# Nanobody substitutions against a DUF2283 protein

The target was a DUF2283 domain-containing protein from an unclassified Planctomycetota bacterium, and the sequence used may be just one domain of it. The site spanned several strands and their connecting loops, mixing hydrophobic side chains with polar and acidic ones.

Target sequence: MDKTLKEIYELVSHFIKLPETKMWIDYDKEADVLYINFKRPQKATDSEMLDNGVLLRYKNDELVGITILEASKR

The binder was a nanobody of 118 residues, numbered sequentially here rather than by an antibody scheme.

Starting nanobody: QVQLQESGGGLVQAGGSLRLSCAASAALGSFLAVGWYRQAPGKERAAAAAAFDSGSTYAADSVKGRFTISRDNAKNTVYLQMNSLKPEDTAVYYCAAIMKDSPHFDYWGQGTQVTVSS

Predicted complex (target, then binder):
Amino acid sequence: MDKTLKEIYELVSHFIKLPETKMWIDYDKEADVLYINFKRPQKATDSEMLDNGVLLRYKNDELVGITILEASKR
Amino acid sequence: QVQLQESGGGLVQAGGSLRLSCAASAALGSFLAVGWYRQAPGKERAAAAAAFDSGSTYAADSVKGRFTISRDNAKNTVYLQMNSLKPEDTAVYYCAAIMKDSPHFDYWGQGTQVTVSS
Repeated sequence: MDKTLKEIYELVSHFIKLPETKMWIDYDKEADVLYINFKRPQKATDSEMLDNGVLLRYKNDELVGITILEASKR
Repeated sequence: QVQLQESGGGLVQAGGSLRLSCAASAALGSFLAVGWYRQAPGKERAAAAAAFDSGSTYAADSVKGRFTISRDNAKNTVYLQMNSLKPEDTAVYYCAAIMKDSPHFDYWGQGTQVTVSS
């Protein structure tokens, strides 16, 4: 099985449990940052930084995305 | 178009201190995050510390307790105070920023060299 397909298949059960039905995922390998966007266009107004390197991005009270710092270490 | 300019790098002995500055061409209130990355020779860039619009900060485990990030809104500048420096802190340090209307670190400075001698 292609490595890419195997990795995606292992994520299926987790993806379908999320409340969001649309996601855009971008991995910046050089900075090791994973971006997960639930809305387009991205226009955040504020954020919440969690202790585990996860930044929650909001537009008003709506979660519009997640930024994961040091993604490879999570 | 946002520009970030680092300064304050140099040569310092182990155990010493250094303060880096990142001057932004836009008001700091326009950023969701401003942070510092570093890249040692032959290694990937790694997060060091970041400051967020909420006022909270982030520090990588390797620098936690030694590096402190702060900001001066009047000068549109973010500072990285580096204490108890170790030879493994030797790297090029990059300022990077996320604008509130963009999900990514789209803006990067040119980098400033920090060299810590034993």

All structures and outcomes were computed rather than measured, with each change in binding reflecting how a prediction judged that mutant's interface. Every mutant was built from and compared with the parent sequence, meaning the best design up to that point.

1. S56W, in CDR2, gave a much poorer predicted binder. The nanobody's Ser56 had only grazed the target's Met49, and with tryptophan there the complex could not be modelled reliably. The large indole ring may have needed more room than this edge of the interface offered.

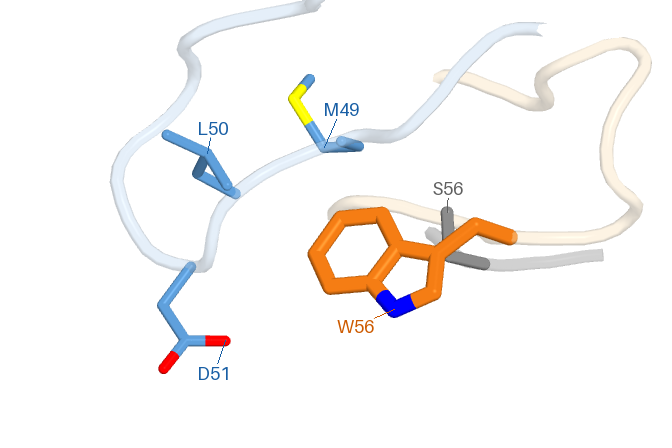
S56W beside the target's Met49, Leu50 and Asp51, with the old side chain gray, the new one orange and target residues blue. Here and below, any dashes link polar atoms that lie close in one sampled model; the text counts only contacts that most of the models share.

2. With P103V, in CDR3, the nanobody became a poorer predicted binder. Pro103 had rested against the target's Asn37 and Gln42, whereas valine met Tyr35 and Gln42. In CDR1, Leu32 also lost touch with the target's Ala44, Asp46 and Ser47. Proline restricts the backbone, so removing it may have altered how CDR3 seated the nanobody.

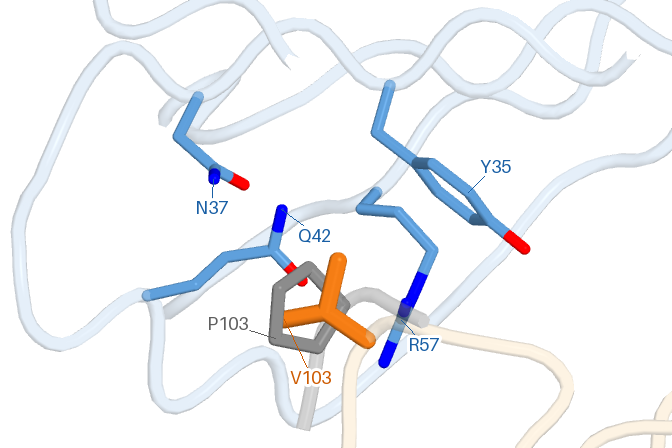
P103V with the target's Tyr35, Asn37, Gln42 and Arg57.

3. The CDR3 mutant F105R was a far poorer predicted binder. Phe105 had lain against the target's Val33 and Leu69 while its backbone hydrogen bonded to Tyr35. The mutant had no dependable binding position, probably because a charged arginine was ill suited to that hydrophobic patch.

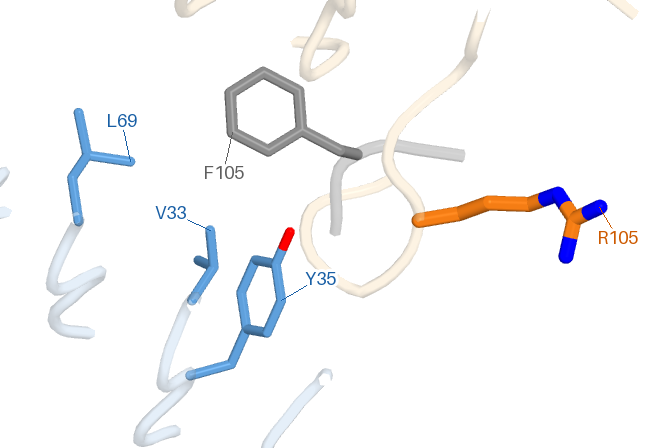
F105R with the target's Val33, Tyr35 and Leu69.

4. D53N, in CDR2, made for a poorer predicted binder. Asp53 had sat against the target's Asp46 and hydrogen bonded to both the side chain and backbone of Ser47. Asparagine kept the side-chain bond, but left Asp46 and bonded to the backbone of Thr45 instead. Swapping an acceptor oxygen for a donor group plausibly spoiled the fit to Ser47.

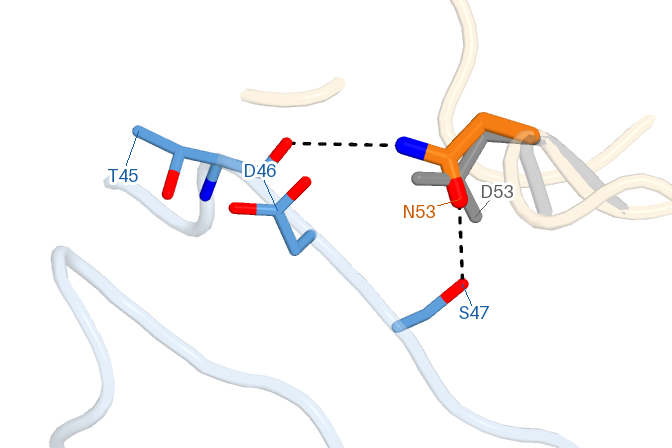
D53N with the target's Thr45, Asp46 and Ser47.

5. S56E produced a much poorer predicted binder. Serine's light touch on the target's Met49 gave way to a complex too uncertain to interpret. Glutamate is longer and negatively charged, and either property might have been unwelcome near the target's acidic Glu48 and Asp51.

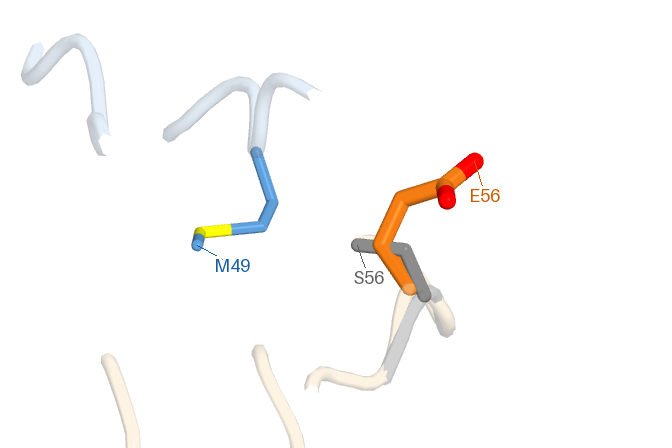
S56E beside the target's Met49, with the mutant laid onto the parent's pose.

6. A far poorer predicted binder came from Y58R, in CDR2. Tyr58 had spread across the target's Met49, Gly53, Leu69 and Glu70, hydrogen bonding to Glu70 and Arg74. No trustworthy arrangement emerged with arginine. Although it could in principle pair with Glu70, it probably could not replace the broad aromatic surface.

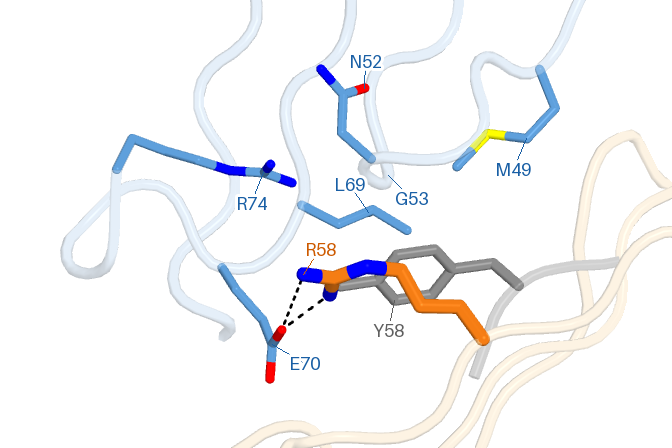
Y58R with the target's Met49, Asn52, Gly53, Leu69, Glu70 and Arg74.

7. K100G, in CDR3, was neither a better nor a poorer predicted binder, and was not kept. Lys100 had formed a backbone-to-backbone hydrogen bond with the target's Ala44, while glycine made no lasting contact. The nanobody shifted, and its Leu32 left the target's Ala44, Asp46 and Ser47. In exchange, its Phe52 reached Leu69, its Ser54 hydrogen bonded to Ser47, and its Tyr37 bonded to the backbone of Ala31. These gains may have offset the losses.

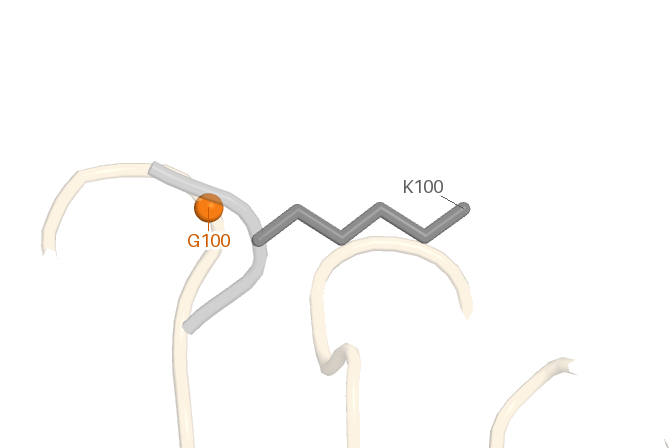
K100G with the parent laid onto the mutant's pose and no target residue near enough to draw.

8. S102T, in CDR3, yielded a poorer predicted binder. Serine and threonine alike only brushed the target's Gln42, though the nanobody's Leu32 lost contact with Ser47. The local contacts did not explain the decline.

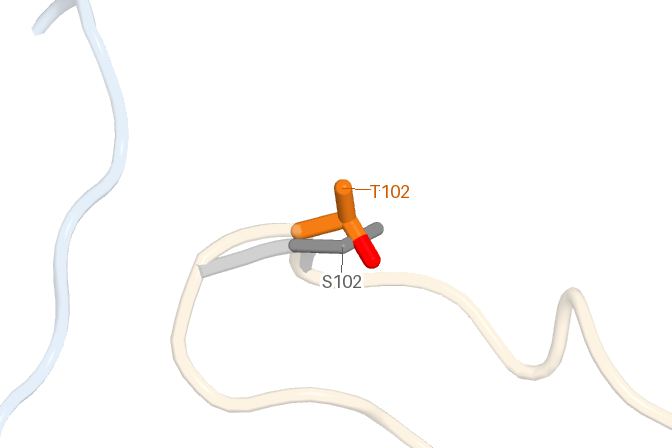
S102T, with no target residue near enough to draw.

9. H104R, in CDR3, left an essentially unchanged predicted binder and was set aside. His104 had hydrogen bonded to the target's Asp26 and leaned on Tyr35. Arginine lay against both and formed salt bridges with Asp26 and Asp28. Pairing charges need not pay, perhaps because charged groups must give up favorable contact with water to do so.

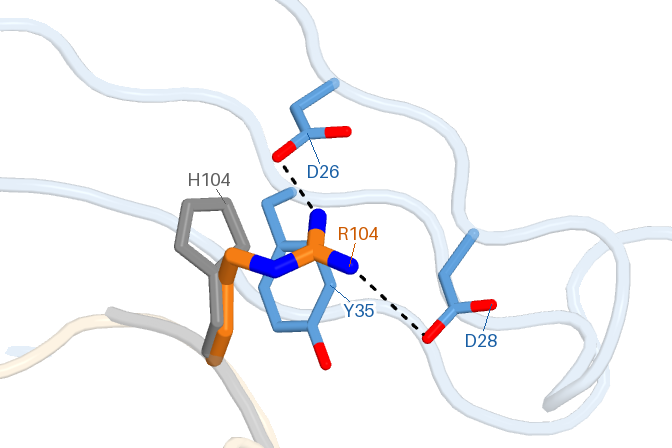
H104R with the target's Asp26, Asp28 and Tyr35.

10. H104Y gave a better predicted binder and became the parent sequence. Tyrosine preserved histidine's hydrogen bond to the target's Asp26 and its contact with Tyr35, while also packing against Asp26 and hydrogen bonding to Asn37. A larger aromatic ring tipped with a hydroxyl apparently suited this partly aromatic, partly polar surface.

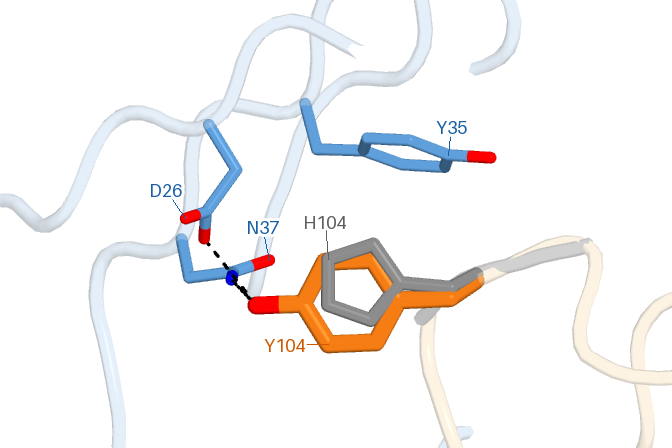
H104Y with the target's Asp26, Tyr35 and Asn37.

11. Adding F52N, in CDR2, made a better predicted binder, and the new parent sequence carried both H104Y and F52N. Phe52 had covered the target's Met49 and Leu55. Asparagine gave up Leu55 but stayed against Met49, and it hydrogen bonded to the side chain and backbone of Ser47. The nanobody's Tyr58 gained contact with the target's Asp51 and Asn52 but lost its bond to Arg74, and Tyr104 lost its bond to Asn37. Satisfying the polar groups of Ser47 seemed to be worth more than the lost hydrophobic contact.

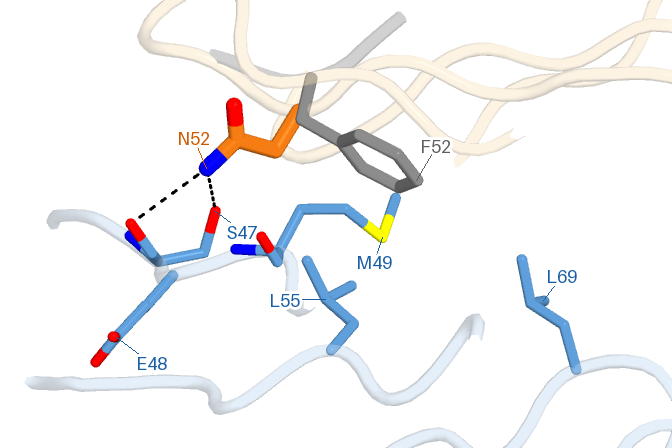
F52N with the target's Ser47, Glu48, Met49, Leu55 and Leu69.

12. The S102F mutant was a poorer predicted binder. Despite its size, phenylalanine merely skimmed the target's Gln42, as serine had. The rest of CDR3 adjusted: Asp101 formed a salt bridge with the target's Lys43, Pro103 traded Asn37 for Arg57, and Tyr104 regained its bond to Asn37. These contacts offered no clear explanation, but both larger residues tried here fared worse, hinting that the loop preferred a small one.

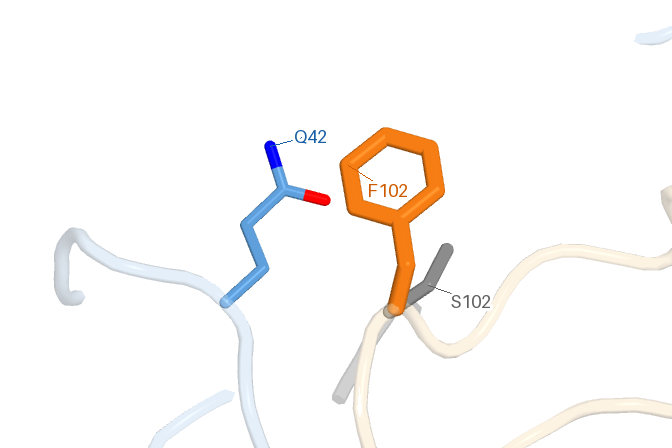
S102F beside the target's Gln42.

13. S56T was about as good a predicted binder as the parent sequence, which stayed in place. Threonine made fuller contact with the target's Met49 than serine had, and the nanobody's Tyr104 recovered its hydrogen bond to Asn37. Alongside the tryptophan and glutamate results, this suggested that the position accepted small, uncharged side chains.

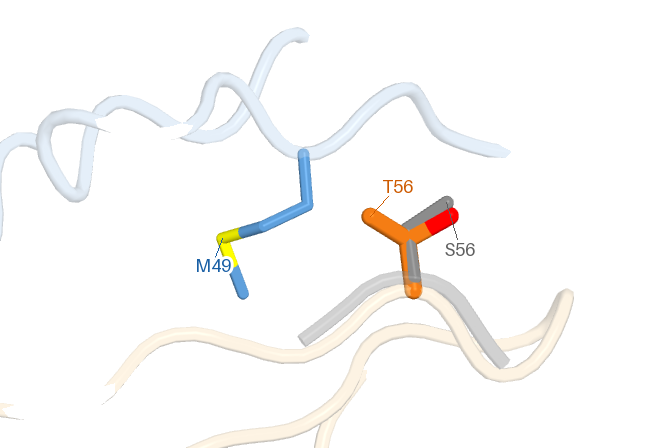
S56T beside the target's Met49.

14. P103I resulted in a poorer predicted binder. Isoleucine retained proline's contacts with the target's Asn37 and Gln42 and added Tyr35. However, the nanobody's Asp53 now sat close to the like charge of the target's Asp46, and its Tyr58 lost contact with Asp51. As with valine, the disturbance reached beyond CDR3, consistent with proline helping to position the nanobody.

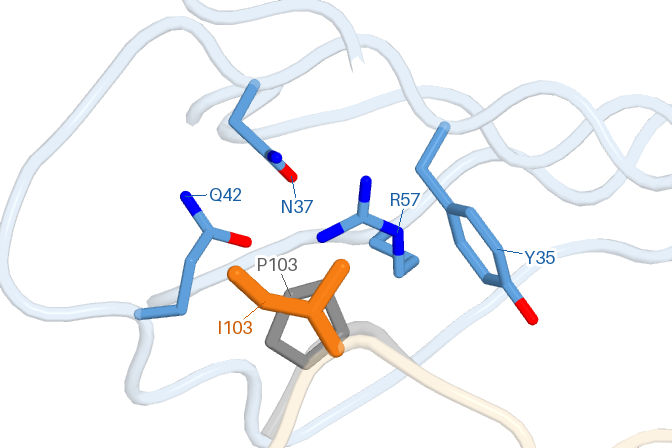
P103I with the target's Tyr35, Asn37, Gln42 and Arg57.

15. S30D, in CDR1, gave a comparable predicted binder and was not carried forward. Neither serine nor aspartate consistently touched the target, which probably explained why the added charge mattered so little.

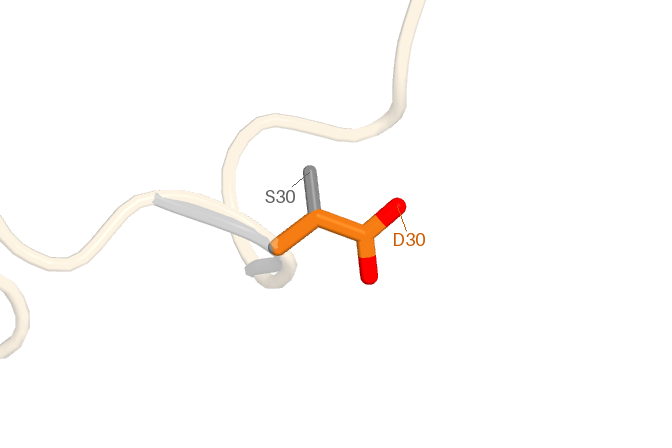
S30D, with no target residue near enough to draw.

16. With D101K, in CDR3, the nanobody was a much poorer predicted binder. Asp101 had lightly touched the target's Gln42 and Lys43, while lysine grazed only Gln42. The nanobody's Leu32 gained a backbone hydrogen bond to Ser47, but its Ala47 left the target's Glu70, and its Asp53 lost both Asp46 and the bond to the Ser47 backbone. Reversing the charge near Lys43 may have caused repulsion that unsettled the wider interface.

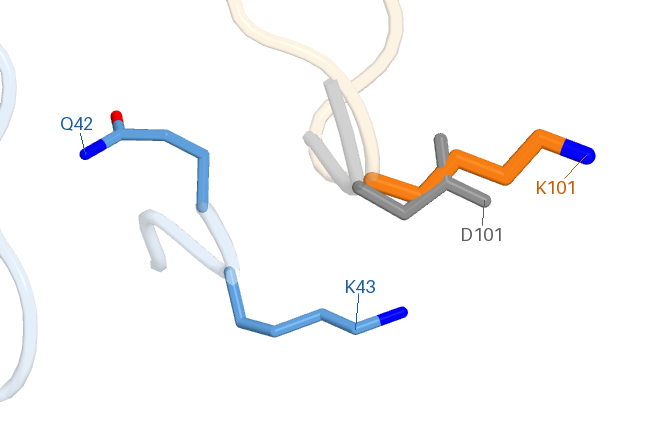
D101K with the target's Gln42 and Lys43.

The best design overall combined H104Y and F52N. It was a far better predicted binder than the starting nanobody, and its interface was modelled with confidence.

Final nanobody: QVQLQESGGGLVQAGGSLRLSCAASAALGSFLAVGWYRQAPGKERAAAAAANDSGSTYAADSVKGRFTISRDNAKNTVYLQMNSLKPEDTAVYYCAAIMKDSPYFDYWGQGTQVTVSS

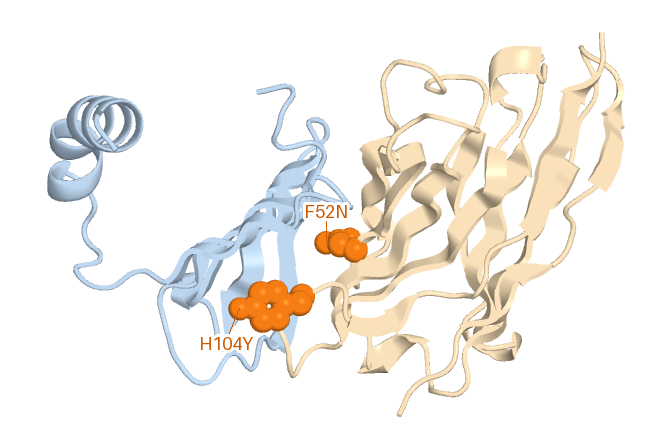
The final complex, with the target pale blue, the nanobody pale orange and the side chains that differ from the start shown as orange spheres.

Against this target, the predictions favored aromatic side chains at three nanobody positions: Phe105 against the target's Val33 and Leu69, Tyr58 across Met49, Leu69 and Glu70, and Tyr104 against Asp26 and Tyr35. They also favored short polar side chains facing the target's Ser47, with asparagine at position 52 and aspartate at 53. The nanobody's Leu32, the backbone of its Lys100 and framework contacts with the target's Glu30, Ala31 and Glu70 completed the interface, although only position 100 among these was varied.

In CDR3, the predictions preferred keeping Asp101, Ser102 and Pro103, and in CDR2 a serine or threonine at position 56. They argued against arginine at 58 or 105, a bulky or acidic residue at 56, and a positive charge at 101 near the target's Lys43. Extra contacts alone were no guarantee of a better predicted binder, and the gains came from neutral side chains that combined packing with hydrogen bonds.